The target is a bacterial glycosyltransferase: MAEKRPTPVKPLTIYFYHTRLTRESYEEWKDYKFPGHILYGLPLLEKYGIRSVMHKYKAFPSRLKLMFYATKEILCCKEPYEVLYGTSFRGLELIILLRALGLYRKPIVIWHHTALKTSSRKIRERISRFFYKGIDHMFLFSKKLIKDSLATGKAPEEKLQLIHWGPDLAFYDHLLQTMPDRKPEGFISTGKENRDVDTMLQAFCATDQQLDLYIAPTNGSVNYQQIIESFCLPDSVRVHYTDGVIPYLLAQKVARKSCVVICCMDFPYTVGLTTLVEAFALGIPVICSRNPNFEMDIDKEEIGITVAYDDVEGWINAIHRIADHPEEAQKMGANARKLAEKRFNLEIFSREIAESLLEISKMSPKKRTFA

The starting design is a 66-residue minibinder: MSLNSPDGKVITFFAELRKAVKEDAEDEARNGPLDKGEMTRTDIFFDDIFGPPHPYYKSDDDDYYF

Structure prediction before any mutation:
């Protein structure tokens, strides 16, 4: 089906705020060495008439220093731009407050990765409500996150937009072309955030199935290494502690596997979503925690199997189903790839972002300060 | 909004922030820097006000694996 592209009447320039070295990743993306979805639409915005001024990222251990640095860079930016587009609001808190005060006049569009929440103290809640007046538009990954956000009363419905996370299919296709002799085998778990290593290892220790677990020793308050060391692991379960990740090399590890395991703790956001959609791009079925924040029904779409949180027996049963029925597993993988091509890909993701940025750029600054 | 309002709630707000920053610095001096992804008291303070920008946002490579 031919896709309708907007014909830009005016070029739009955005300030692209991302919490990583954007230019380096963009150059790697051009060489098929970096998956473009991690750049939140940046690589594809140009075909919609949108040019980007890339934020000069610097790492800071202090959130306050990050806020001051980012605010200075944005306020002192000599290149003209019409919209501030951020992949999160970390570091943008001061510029957002300036927007709410009327002292920063560009529309601010950001990704909000969790639902909006109520603060623990009355004065903090009042400051928080004022803060959200400084955000003109927010992208969220699920309807549930939007529903939970609306329940707080901190943003009107028209400021909240669902956009589906979508992998860079071309990156993964190019990767697979470099691996013509691969023979998919075994299970793999990757990712850092809020993995339920205890449930995962209990399940795999109770089977004969191969698991390769790539994981940092710690993440947040969770000490994965301590949990892992509490197990007597069979030879079939191999742990690979990571210290940073090269996305291209990790994707090669995943591409050699028959099934991707996404065993997560019950947190109120889309835990494991990036791992999930990357598996779709590779055409690999998943066993995934039943996360109500996801926008696809993994079981109904027949792209994998979901398991309730903390359900070791459910995990064991899902592992056996995949292992004992390789033709069913392959079909689920094919279905996952088709779903990614239809609904969850970087082209659709980037088009929807571009359309929203173009629409926001046309709004009057005075009309952008709503409760 | 004036941050120097005579409202005692504004004064308490800045006192709470100052305490969190001070205690984080004392802990770092005593115990070294936190591991990647661990939350400081200052992080928790801002998360309570603004919400977390991303659940584990202290590492540049964490955006890849949510």
């Amino acid at each position: 089906m031919a896709e309708k592209r907007p014909t830009p009447v005016k070029p739009l320039t955005i300030y692209f705020y991302h919490t990583r070295l954007t230019r380096e990743s963009y150059e790697e993306w051009k060489d098929y060495k970096f998956p473009g979805h991690i750049l939140y639409g940046l690589p594809l915005l140009e075909k919609y008439g949108i040019r980007s001024v890339m934020h000069k990222y610097k790492a800071f251990p202090s959130r306050l220093k990050l806020m001051f640095y980012a605010t200075k860079e944005i306020l002192c930016c000599k290149e003209p731009y019409e919209v501030l587009y951020g992949t999160s609001f970390r570091g943008l808190e001061l510029i957002i407050l300036l927007r709410a005060l009327g002292l920063y006049r560009k529309p601010i569009v950001i990704w909000h990765h969790t639902a909006l929440k109520t603060s623990s103290r009355k004065i903090r809640e009042r400051i928080s409500r004022f803060f959200y007046k400084g955000i003109d538009h927010m992208f969220l990954f699920s309807k549930k996150l939007i529903k939970d956000s609306l329940a707080t009363g901190k943003a009107p419905e028209e400021k909240l937009q669902l956009i589906h996370w979508g992998p860079d299919l071309a990156f993964y296709d190019h990767l697979l072309q470099t691996m013509p002799d691969r023979k998919p085998e075994g299970f793999i778990s990757t990712g850092k955030e809020n993995r339920d290593v205890d449930t995962m290892l209990q399940a795999f220790c109770a089977t004969d199935q191969q698991l390769d677990l790539y994981i940092a020793p710690t993440n947040g308050s969770v000490n994965y290494q301590q949990i892992i060391e509490s197990f007597c692991l069979p030879d079939s379960v191999r742990v690979h502690y990571t210290d940073g990740v090269i996305p291209y090399l990790l994707a090669q590890k995943v591409a050699r596997k028959s099934c991707v395991v996404i065993c997560c703790m019950d947190f109120p956001y889309t835990v494991g979503l990036t791992t999930l959609v990357e598996a779709f791009a590779l055409g690999i079925p998943v066993i995934c925690s039943r996360n109500p924040n996801f926008e696809m029904d993994i079981d109904k779409e027949e792209i994998g199997i979901t398991v309730a949180y903390d359900d070791v027996e459910g995990w064991i049963n899902a592992i056996h189903r995949i292992a004992d029925h390789p033709e069913e597993a392959q079909k689920m993988g094919a279905n996952a790839r088709k779903l990614a091509e239809k609904r969850f890909n970087l082209e659709i993701f980037s088009r929807e972002i571009a359309e929203s940025l173009l629409e926001i750029s046309k709004m009057s600054p005075k009309k952008r300060t709503f409760a | 909004m004036s941050l120097n309002s005579p409202d005692g709630k504004v004064i308490t707000f800045f006192a709470e922030l100052r305490k969190a920053v001070k205690e984080d610095a004392e802990d770092e001096a005593r115990n070294g820097p936190l591991d990647k992804g661990e939350m400081t008291r200052t992080d928790i303070f801002f998360d309570d006000i603004f919400g977390p920008p991303h659940p584990y946002y202290k590492s540049d490579d964490d955006d890849y694996y949510f």

The binder's two helices rest against hydrophobic target residues, including L64, M67, I127 and F131, with acidic side chains reaching the target's R63 and R124. Its long C-terminal loop runs past target H113 and E193 toward V245 and T274. All structures and outcomes here are computed predictions, and real binding may differ. Each design is compared with the reference, the best binder up to that point.

## Design 1

D7G + F13E + I49F is predicted to impair binding. Binder D7 has no stable partner, but F13 lies against target R124 and I127, and I49 against target R124 and S128. The variant cannot be placed reliably. A charge at 13 or crowding at 49 could be responsible.

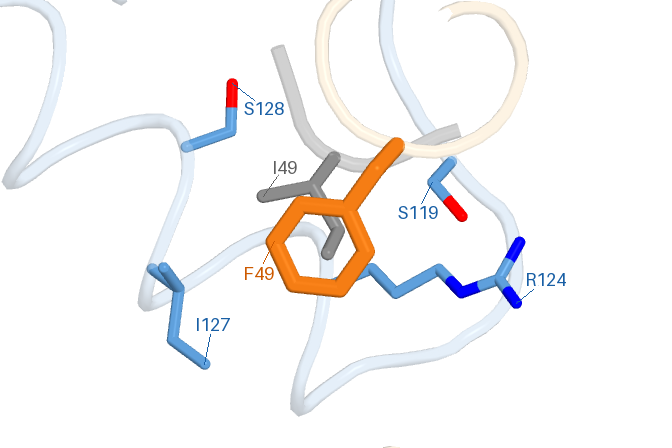
I49F near target R124, I127 and S128, with the old side chain gray, the new one orange and target residues blue. Only one of the repeated predictions is pictured each time, with dashes for its possible hydrogen bonds; only those that persist from model to model count as bonds in the text.

## Design 2

D48R alone also impairs predicted binding. The aspartate hydrogen-bonds to target S119 and S120 and forms a salt bridge with target R124. With arginine, no dependable pose emerges, probably because a compact hydrogen-bond acceptor gives way to a long cation facing another.

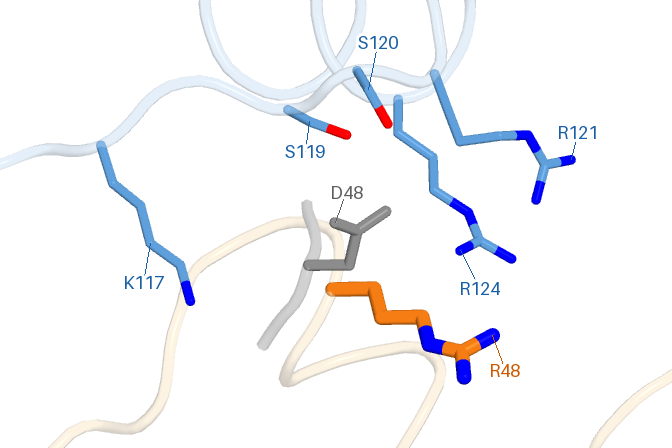
D48R beside target S119, S120 and R124.

## Design 3

Y64P is predicted to improve binding and becomes the reference. The tyrosine lies against target I38, V245 and P247 and hydrogen-bonds to E278, whereas proline only grazes target R20 and I38. The binder shifts, however, bringing its P6 and K9 onto target F130 and its V10 onto target L101. The benefit may come from this repositioning or from a stiffer loop.

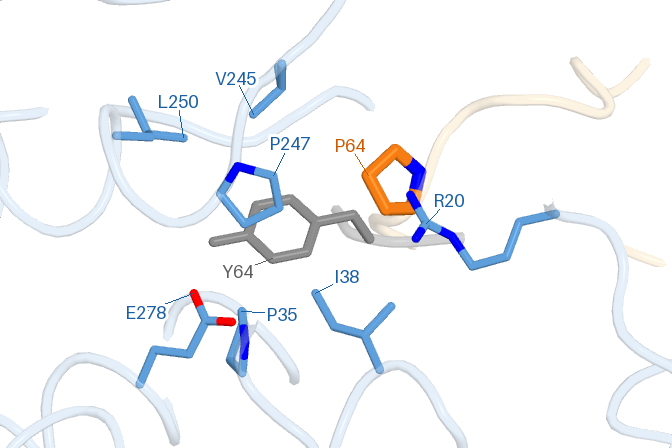
Y64P with target R20, I38, V245 and E278.

## Design 4

With K36R, predicted binding is severely impaired. The lysine just brushes target G220, and arginine finds no lasting partner. The pose moves, taking binder P6 and K9 off target F130 while binder D24 pairs with target R124. The local contacts do not explain so large a penalty.

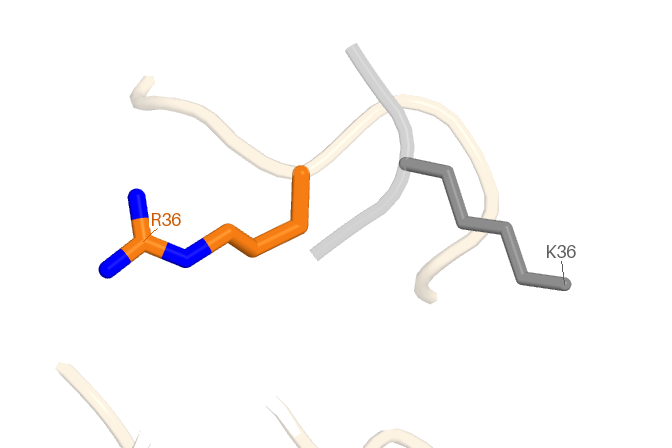
K36R, with the old binder overlaid on the new pose and no target residue near enough to draw.

## Design 5

D48I + Y57L + F66Y is expected to impair binding greatly. Binder Y57 and F66 make only glancing contacts in the reference, while D48 holds target S119, S120 and R124. The variant's placement is uncertain, and the lost carboxylate is the likeliest cause.

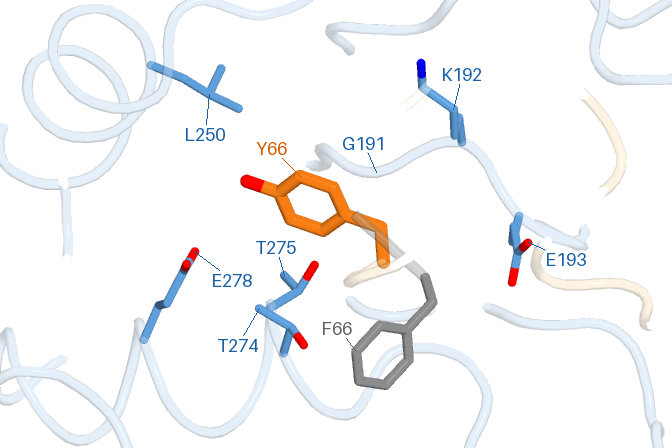
F66Y among target K192, E193 and T274.

## Design 6

Y65D leaves predicted binding about the same and is not kept. Tyrosine packs against target V245, L250 and T274. Aspartate instead hydrogen-bonds to target T275 and the backbone of K192 and E193, and pairs with target R195. The new polar contacts appear to offset the lost packing.

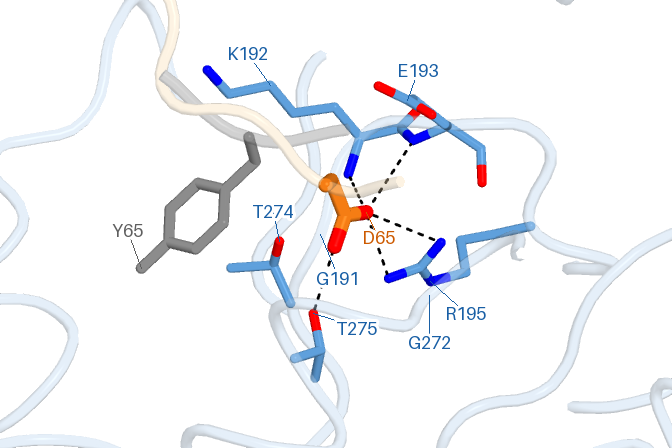
Y65D with target K192, E193, R195 and T275.

## Design 7

P52M + Y56L + D61Q makes little difference to predicted binding, so the reference stands. Binder position 52 stays peripheral, 56 leaves target F267 and P268, and 61 trades a salt bridge with target R90 for a backbone hydrogen bond to target R20. The loop seems to have several comparable arrangements.

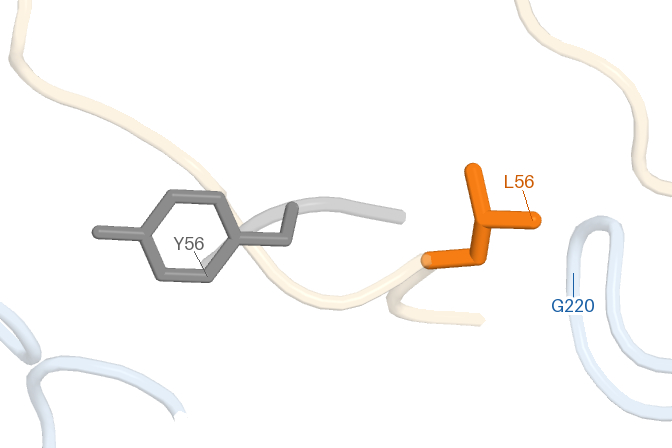
Y56L near target G220, with the old binder overlaid on the new pose.

## Design 8

A large impairment of binding is predicted for D43W + I44V + D47F. Binder D43 and I44 hardly engage the target, but D47 forms a salt bridge with target R63. No trustworthy pose remains, plausibly because two bulky aromatics replace acids near that arginine.

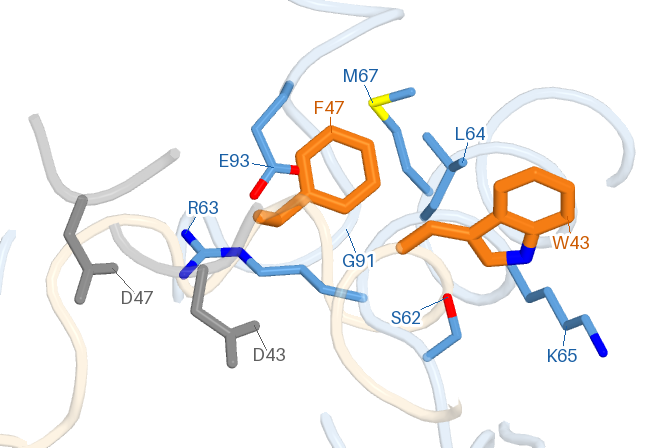
D47F and D43W near target R63, L64 and M67, with the variant overlaid on the earlier pose.

## Design 9

After F50S + P64T + Y65K, predicted binding is essentially unchanged, and none is retained. Binder S50 keeps phenylalanine's contacts with target F89 and F131 and its backbone hydrogen bond to Y132, but loses target E93 and I96. Binder T64 hydrogen-bonds to target R20, while K65 gives up most of the tyrosine's packing. A shift that brings binder F14 onto target L94 may help compensate.

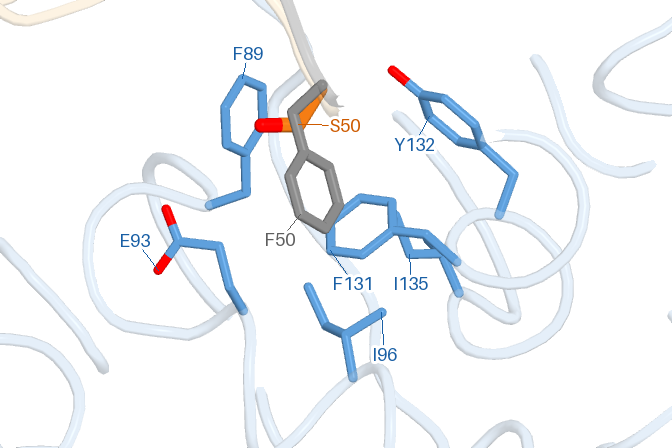
F50S among target F89, E93, F131 and Y132.

## Design 10

F13L + H54T + Y56F is predicted to impair binding. Binder position 13 moves from target I127 and F131 to R124, position 54 swaps a hydrogen bond with target E193 for packing against H113, and 56 moves from target F267 and P268 to E193. The first helix also loses target F130 and L101, which may account for the cost.

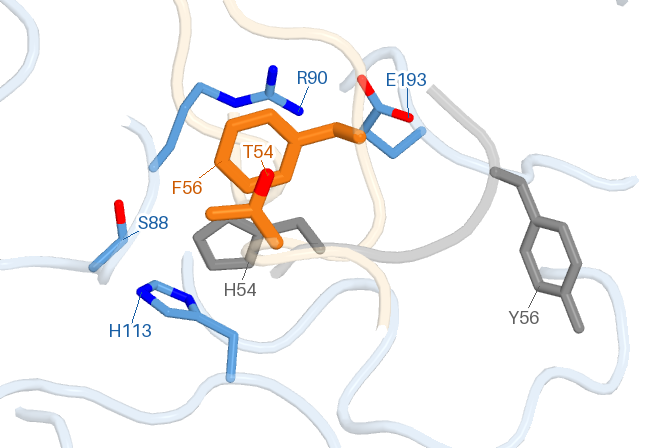
Y56F and H54T near target H113 and E193, with the old binder overlaid on the new pose.

## Design 11

L3G + I49Y + F66A sharply impairs modelled binding. In the reference, binder L3 touches target I123, I49 sits against target S128 and F131, and F66 makes little contact. The variant has no reliable pose. As in design 1, an aromatic ring may be too large at 49, though neither design isolates it.

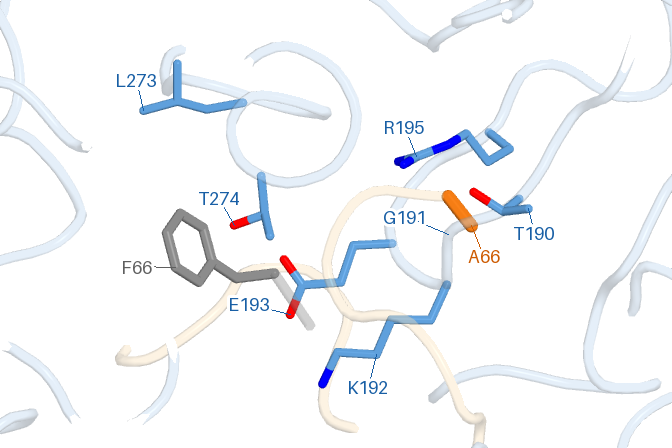
F66A near target K192, E193 and T274, with the variant overlaid on the earlier pose.

## Design 12

Binding is predicted to improve with K36P + P52K + H54I, and all three join Y64P in the reference. Binder positions 36 and 52 remain marginal contacts. At 54, histidine's hydrogen bond to target E193 gives way to isoleucine packed against the rings of target H113 and Y269. That nonpolar fit is a plausible contributor, although proline at 36 could also help by restraining its loop.

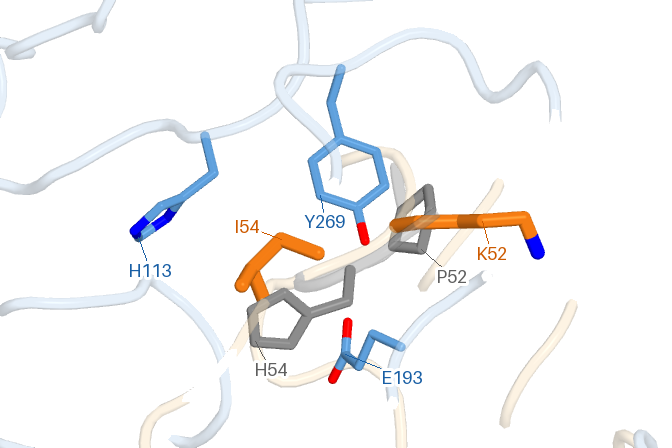
H54I and P52K with target H113, E193 and Y269.

## Design 13

F13Y + K52V + P64Q is predicted to impair binding heavily. Binder F13 lies among target L97, I127 and F131, K52 is peripheral, and P64 now rests on target I38. The variant cannot be positioned with confidence. A hydroxyl in that hydrophobic patch, or a looser loop without proline, could explain this.

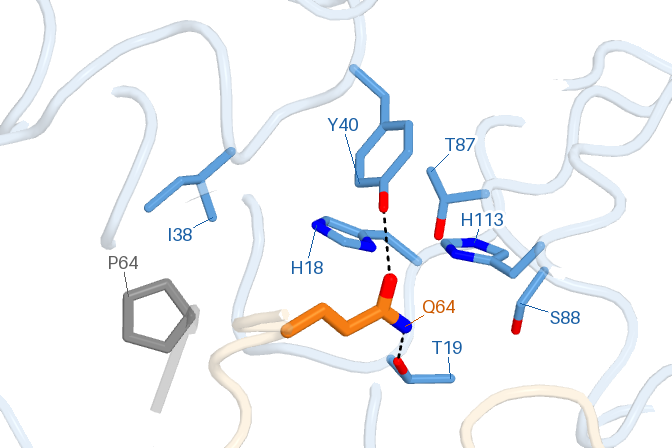
P64Q beside target T19, I38 and Y40.

## Design 14

For E16W + D48A + D62W, the prediction is greatly impaired binding. Binder E16 pairs with target R121 and R124, D48 engages target S120 and R124, and the D62 backbone hydrogen-bonds to target R20. No convincing pose survives, consistent with a need for acids facing target R124.

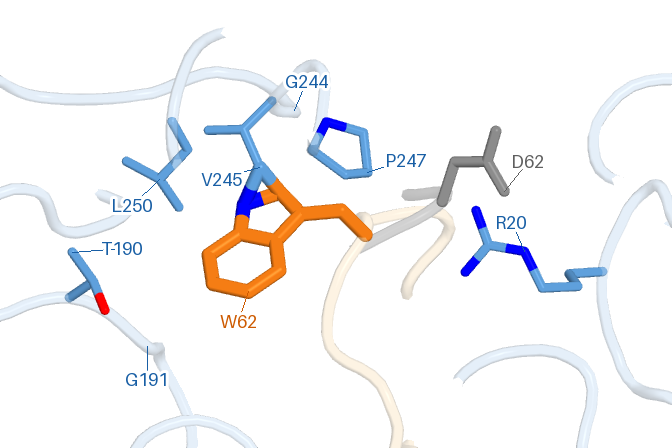
D62W near target R20, G244 and V245.

## Design 15

T12L + M39L + F45L improves predicted binding and is carried into the reference. The immediate partners stay the same: target I127 for binder position 12, target R124 for 45, and nothing steady for 39. Elsewhere, binder V10 gains target F130 and binder P6 gains target F370. Leucine favors helices more than threonine does and may suit target I127 better, but the three effects cannot be separated.

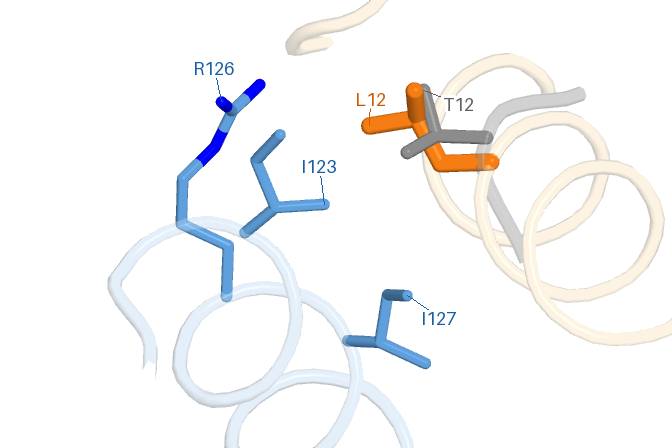
T12L beside target I123, R126 and I127.

## Design 16

F50Y is predicted to impair binding severely. Phenylalanine contacts target E93, L97 and F131. Tyrosine exchanges target L97 for F89 and I96 and adds a hydrogen bond to the target's E93 backbone. Meanwhile, binder F13 loses target L97 and binder V10 loses target F130. Since serine is tolerated in design 9, the trouble may be accommodating a longer side chain more than polarity itself.

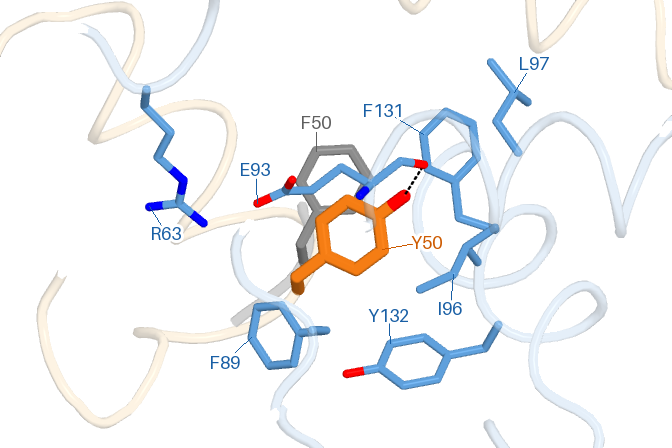
F50Y among target F89, E93, L97 and F131.

## What the target wants

The best binder is design 15, which carries T12L + K36P + M39L + F45L + P52K + H54I + Y64P. It has a confidently modelled interface and is predicted to bind far better than the start.

Its sequence is: MSLNSPDGKVILFFAELRKAVKEDAEDEARNGPLDPGELTRTDILFDDIFGKPIPYYKSDDDDPYF

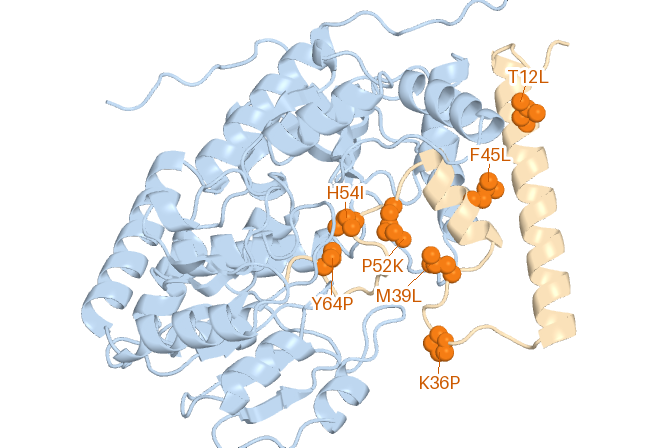
The final complex, with the target pale blue, the binder pale orange and side chains that differ from the start as orange spheres.

The predictions favor a hydrophobic helical face bordered by acids. Binder P6, V10, L12, F13, F14 and L17 cover target F130, L101, I127, L97, L94 and L64, while binder F46, I49 and F50 extend the surface to target M67, S128 and F131. Binder E16 and D48 pair with target R124, and binder D47 with target R63. Among these acids, the evidence is most direct for D48, which also hydrogen-bonds to target S119 and S120.

In the binder's loops, the predictions favor proline at 64 and, as a group, P36, K52 and I54, while position 65 accepts either tyrosine or aspartate. They disfavor arginine at 36 or 48 and tyrosine at 50. On the weaker evidence of combined substitutions, they also argue against replacing F13, putting an aromatic at 49, or exchanging the interface acids for hydrophobic side chains.